# Designing a minibinder against a HEPN domain-containing protein

The target is a HEPN domain-containing protein. Its site combines helical surfaces with neighbouring loops, mixing aromatic and charged side chains.

Target sequence: MNDDYVKKWIMKAINDINISKHELVQPESEMVTDAICFHCQQSVEKFLKAYLVLKNIDIGKTHNLEFLLELCKKQDLDFGKIDVGNLSFYAVAVRYPDEFYMPSVQEAKECFKIASAVRDFVLRKLELDRDI

The starting 67-residue minibinder: MEKITLTLEEKESLFDILIEANLARFMALMKKIQEEGSEEAKEEFKEFQEEAQAAKRALKKFVAAAN

Modelled complex:
């Protein structure tokens, strides 16, 4: 069921951005900023995948935000308005503790702003396609 | 000139390679900004961002032109 599968991706994407939202309310001295950025990237990835699954586009095993966004643009040019900024770098950097970099609080807030914009954009697109 | 055909995996791989090629420099410059806070470090990061965006734009054009 494509609709049920799309809903599962959306639920997972919302869970990720909510984890980041909850961490953002912590005192700045306790805030785990790399986790905020990681979950923001995971949320964006899952929102883009949810859209592609709705459009019956084979997403394979891709985790690349820029590539996922290019696939979305082929379906709807409005995705060209989305800018994921440095979000891809933060997600990859978390995998390599030896090259550890802890984002600033400002960087984490920017990641959350990006993820929130993608959430709102994709949810609107999914609603329009389902209600027409 | 004949159009190039790329598989889904080949297209994805090019985007992954671009991120990985820039990752070490991204992390080094961000760490330099955090530790030094200098205007020189911030200008180096701005230059890096411009170069990375130009490469990303070029890759997007190449992939869009491929079948």
């Amino acid at each position: 069921m494509n609709d049920d599968y799309v809903k599962k991706w959306i639920m997972k994407a919302i869970n990720d951005i909510n984890i980041s939202k909850h961490e953002l309310v912590q005192p700045e001295s306790e805030m785990v900023t790399d986790a905020i950025c990681f979950h923001c990237q995971q949320s964006v990835e899952k929102f883009l995948k949810a859209y592609l699954v709705l459009k019956n586009i084979d997403i394979g095993k891709t985790h690349n935000l820029e590539f996922l966004l290019e696939l979305c643009k082929k379906q709807d040019l409005d995705f060209g308005k989305i800018d994921v900024g440095n979000l891809s770098f933060y997600a990859v950097a978390v995998r390599y503790p030896d090259e550890f970099y802890m984002p600033s609080v400002q960087e984490a807030k920017e990641c959350f702003k990006i993820a929130s914009a993608v959430r709102d954009f994709v949810l609107r697109k999914l609603e329009l396609d389902r209600d027409i | 000139m004949e159009k190039i055909t790329l598989t889904l995996e080949e297209k994805e791989s090019l985007f992954d390679i671009l991120i990985e090629a820039n990752l070490a420099r991204f992390m080094a410059l961000m760490k330099k900004i955090q530790e030094e806070g200098s205007e020189e470090a911030k200008e180096e990061f701005k230059e890096f961002q411009e170069e990375a965006q130009a490469a990303k734009r070029a890759l997007k054009k190449f992939v869009a032109a491929a079948n």

All structures and binding effects here are computed rather than measured, so they may be mistaken. Each candidate mutates the binder and is compared with the current lead, initially the starting design.

## Along the first helix

K11R+I19L+F26K ranks far worse. Binder K11 originally lies against target F67, I19 against S88, F89 and V92, and F26 against N86, F89 and Y90. A charge in that aromatic patch may be costly, but without a reliable pose the cause stays open.

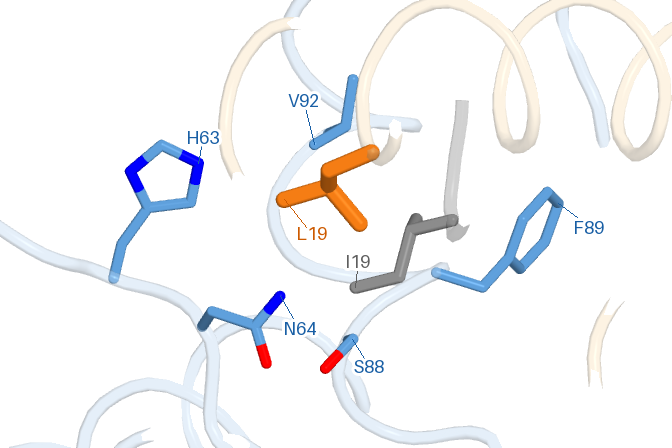
I19L near target S88, F89 and V92, with the old side chain gray, the new one orange and target residues blue. Here and below, any dashes link polar atoms that lie close in one sampled model; the text goes by what most predictions agree on, which may be fewer bonds.

M27Q+K31N+K60E is expected to reduce affinity. Binder Q27 hydrogen-bonds to the backbone of target E99, and N31 still touches Y101. Position 60 trades salt bridges with target E66 and E70 for one with K73, and binder K56 loses its bridge too. An acid probably suits this acidic patch poorly.

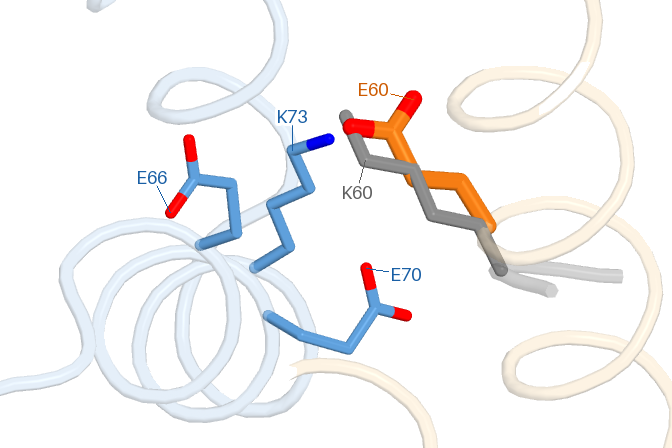
K60E beside target E66, E70 and K73.

A24G+M30R+A52F outperforms in silico and becomes the current lead. Binder R30 keeps methionine's packing on target Y101 and E107 while adding a salt bridge to E107. F52 reaches target F89, as binder F48 now does, whereas position 24 makes no lasting contact. Charge pairing and aromatic packing may both contribute.

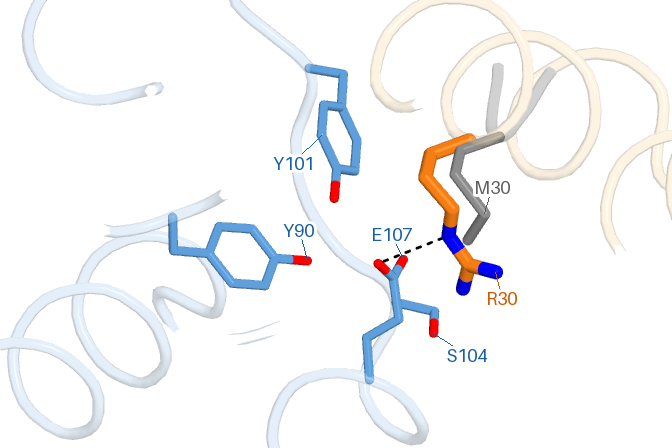
M30R with target Y90, Y101, S104 and E107.

E12Q+F15M+R30Y is expected to hurt badly. Binder position 12 loses its hydrogen bond to target T62, and M15 no longer covers E70 as phenylalanine does. Y30 finds target P103 and the S104 backbone but gives up the E107 salt bridge. Any of these losses could matter.

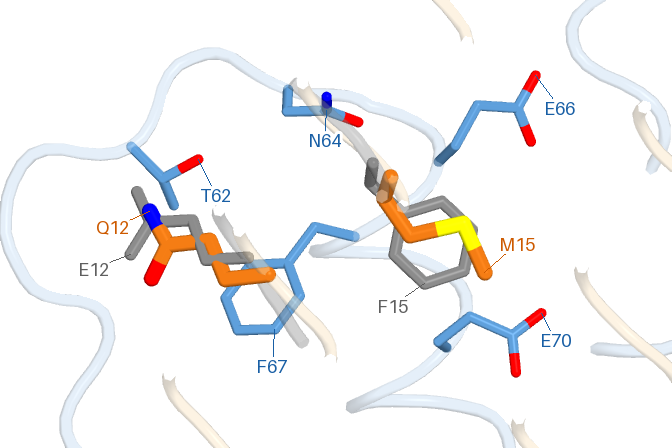
F15M and E12Q near target T62, N64, F67 and E70.

L8A+L23V+F26N ranks about level with the current lead. Binder A8 only grazes target F67, V23 lets go of V92 and Y96, and N26 trades Y90 packing for a hydrogen bond to N86. Binder M27 now contacts target F89 and Y90, perhaps compensating.

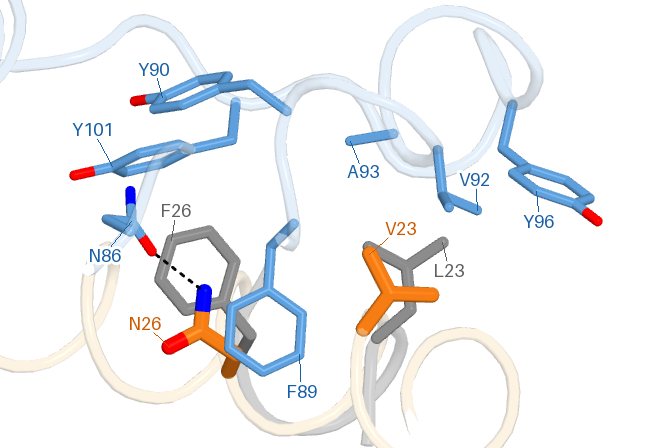
L23V and F26N around target N86, F89, Y90 and V92.

## The loop contacts and their neighbours

K11V+K31G+Q34L underperforms in silico. Binder V11 removes a like charge near target K74, but G31 has no side chain to rest on Y101, and L34 loses glutamine's hydrogen bond to the M102 backbone. A looser hold on this loop is one possible cause.

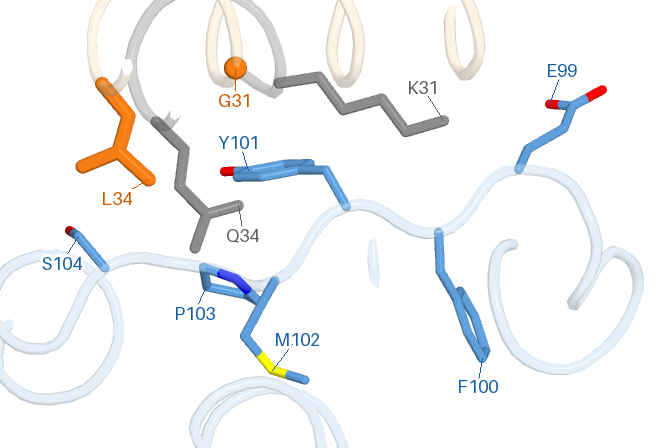
Q34L and K31G along the target loop from E99 to S104.

D16N+F45L+F48N also ranks worse. Binder N16 preserves the hydrogen bond to target N64. L45 loses only a marginal contact with N86, while N48 abandons F89, making the lost aromatic packing a plausible but unisolated cause.

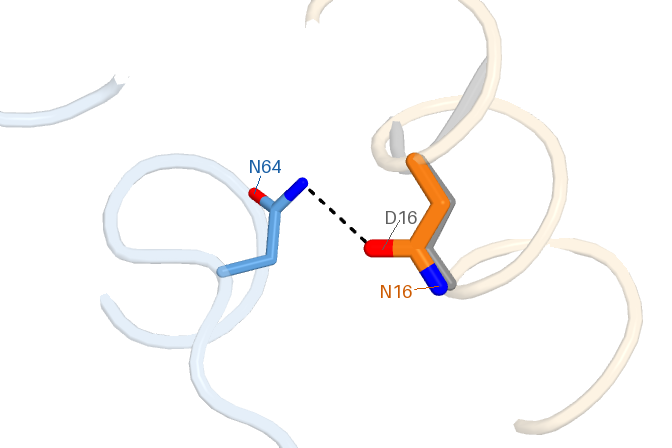
D16N beside target N64.

D16E+R30K is expected to leave affinity about unchanged. The longer binder E16 loses its hydrogen bond to target N64, while K30 retains Y101 packing and the E107 salt bridge. Either positive side chain seems workable at 30.

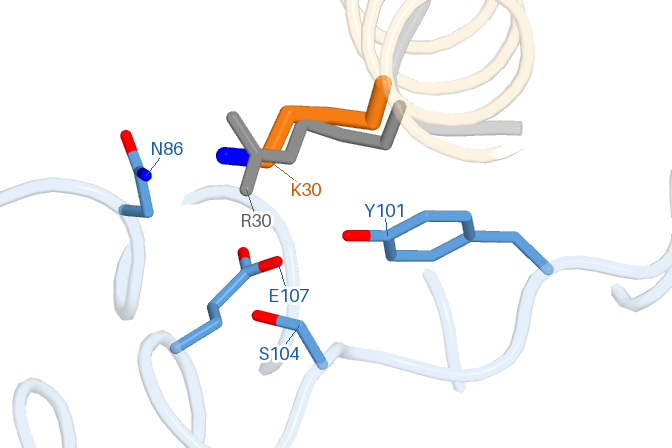
R30K with target Y101, S104 and E107.

With Q34I+F52L, the ranking again hardly moves. Binder I34 replaces the backbone hydrogen bond to target M102 with packing on Y101 and S104, so that bond looks dispensable. L52 still touches target F89, although binder F48 no longer does.

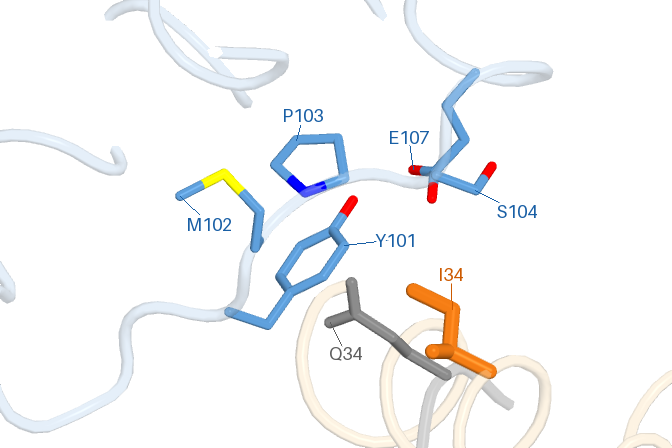
Q34I against target Y101, M102 and S104.

## The F67 face and the F89 patch

F15V+D16L+Q34M is expected to reduce affinity sharply. It removes the binder ring covering target E66, F67 and E70, along with the side chains that hydrogen-bond to N64 and M102. No dependable pose emerges, so contacts cannot apportion the loss.

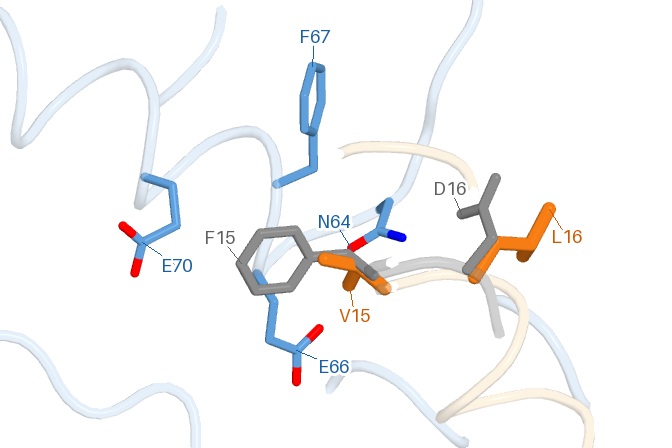
F15V and D16L near target N64, E66, F67 and E70.

L8V+E12P+E20K is expected to hurt. Binder V8 leaves target F67, P12 cannot keep the T62 hydrogen bond, and K20 touches Y96 instead of pairing with R95. Proline may also distort the helix, consistent with binder F15 losing its contact with target E70.

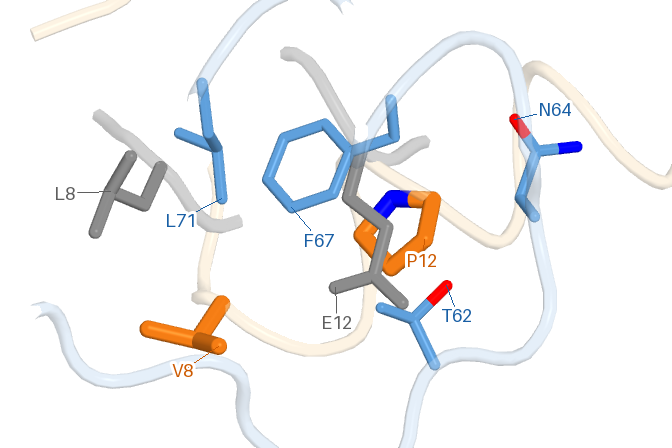
E12P and L8V near target T62, F67 and L71.

F15T+Q34Y+K60H underperforms by a wide margin in silico. Binder T15 hydrogen-bonds to target N64 but leaves E70 uncovered. Y34 packs on M102 instead of hydrogen-bonding, and H60 exchanges the E66 salt bridge for a hydrogen bond to E70. Position 15 is again a suspect.

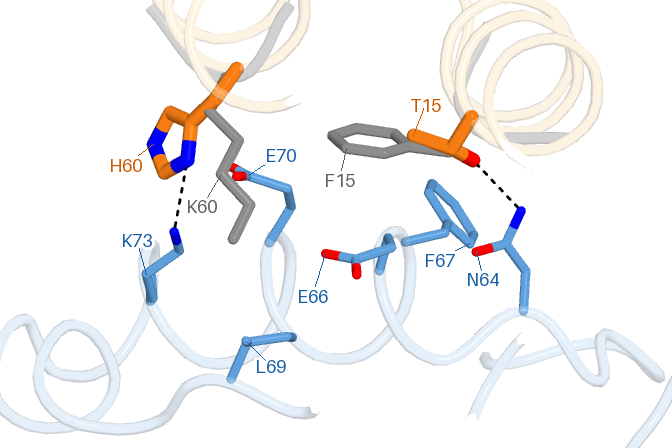
F15T and K60H near target N64, E66, F67 and E70.

F26W+K31I+Q34M performs much like the current lead in silico. Binder W26 keeps its packing on target N86, F89 and Y90 and adds a hydrogen bond to N86. I31 stays on Y101, while M34 merely brushes M102. That tolerance suggests Q34M was not the main problem in F15V+D16L+Q34M.

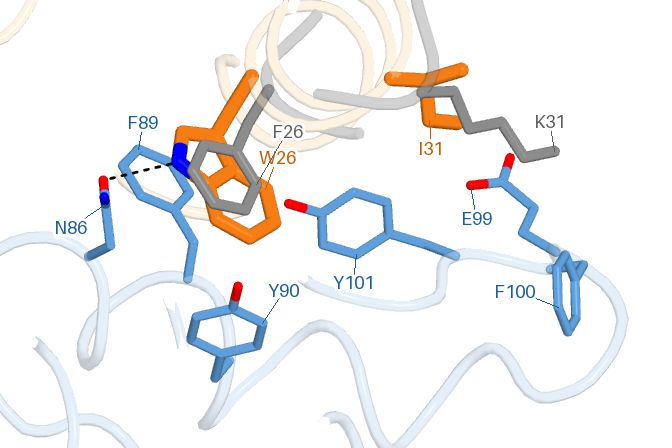
F26W and K31I near target N86, F89, Y90 and Y101.

L23A+K60A is expected to enhance affinity, and both mutations carry forward. Binder A23 keeps only target V92, releasing F89, A93 and Y96. A60 still touches E70, but both it and binder K56 now lack a salt bridge to E66. Smaller side chains might let the helices settle, as binder I19 shifts from V92 to E66, but the contacts do not clearly explain the gain.

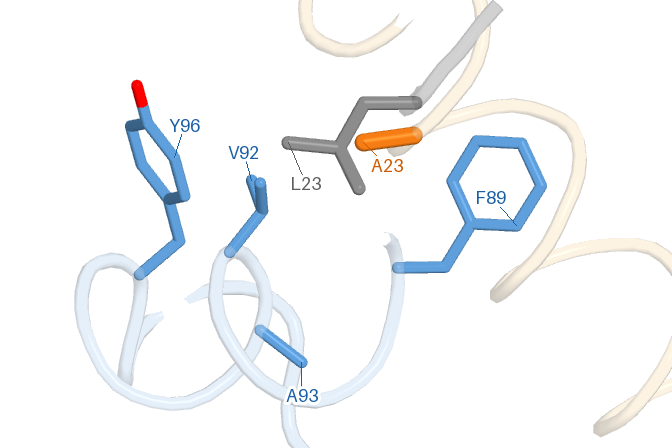
L23A facing target F89, V92, A93 and Y96.

K31R+F48W+Q49N ranks better and takes over as the current lead. Binder R31 only skims the target loop it faces, W48 packs on F89 like its predecessor, and N49 keeps the N86 hydrogen bond. Elsewhere, binder R30 gains a salt bridge to target E110, K56 regains E66, and A23 reaches F89. The benefit may therefore be indirect.

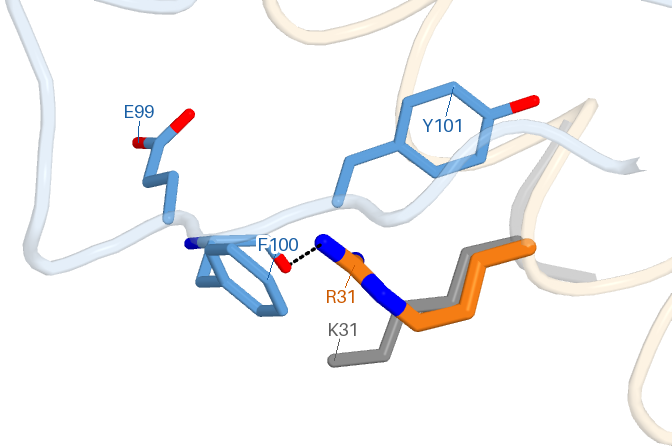
K31R beside target E99, F100 and Y101.

F15Y+I19V ranks far worse. Binder Y15 still covers target E66, F67 and E70, and its backbone hydrogen-bonds to N64, while the shorter V19 loses E66. The added hydroxyl may be awkward to bury, or valine may underfill its space; these modest contact changes leave the size of the drop unexplained.

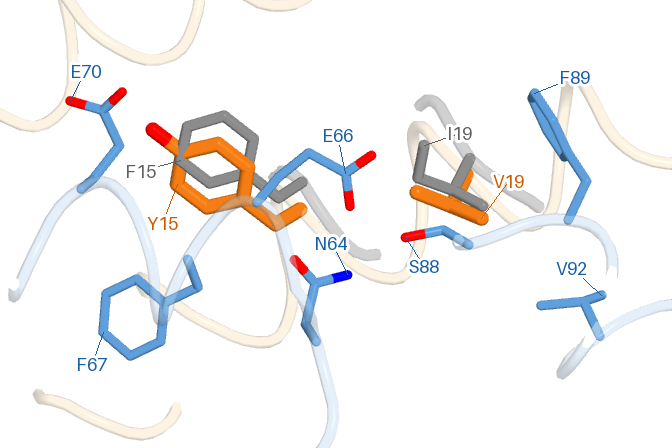
F15Y and I19V near target E66, F67, S88 and F89.

## The whole interface

The best design carries L23A+A24G+M30R+K31R+F48W+Q49N+A52F+K60A. It ranks far better than the start, with a confidently predicted interface.

Final sequence: MEKITLTLEEKESLFDILIEANAGRFMALRRKIQEEGSEEAKEEFKEWNEEFQAAKRALAKFVAAAN

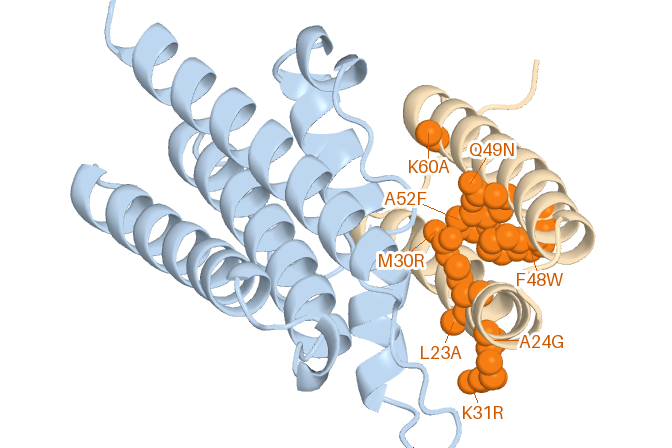
The final complex, with the target pale blue, the binder pale orange and side chains that differ from the start as orange spheres.

The predictions favor keeping binder F15 on target E66, F67 and E70, and I19 on S88 and F89. Every candidate changing either ranks far worse, even with similar side chains, though none changes one alone. Around target F89, they favor hydrophobic side chains at binder positions 48 and 52, with tryptophan and phenylalanine in the best design, and a small residue at 23.

Among polar contacts, they favor arginine or lysine at binder position 30 facing target E107. The best design also pairs binder E12 with target T62, E20 with R95, N49 with N86 and K56 with E66. Binder positions 26 and 34 accept varied side chains, and alanine suffices at 60.

The predictions argue against lysine at binder position 20 or 26, glutamate at 60, proline at 12, and cutting back positions 31 or 48 to glycine or asparagine. Each warning comes from combined mutations, so it remains an inference.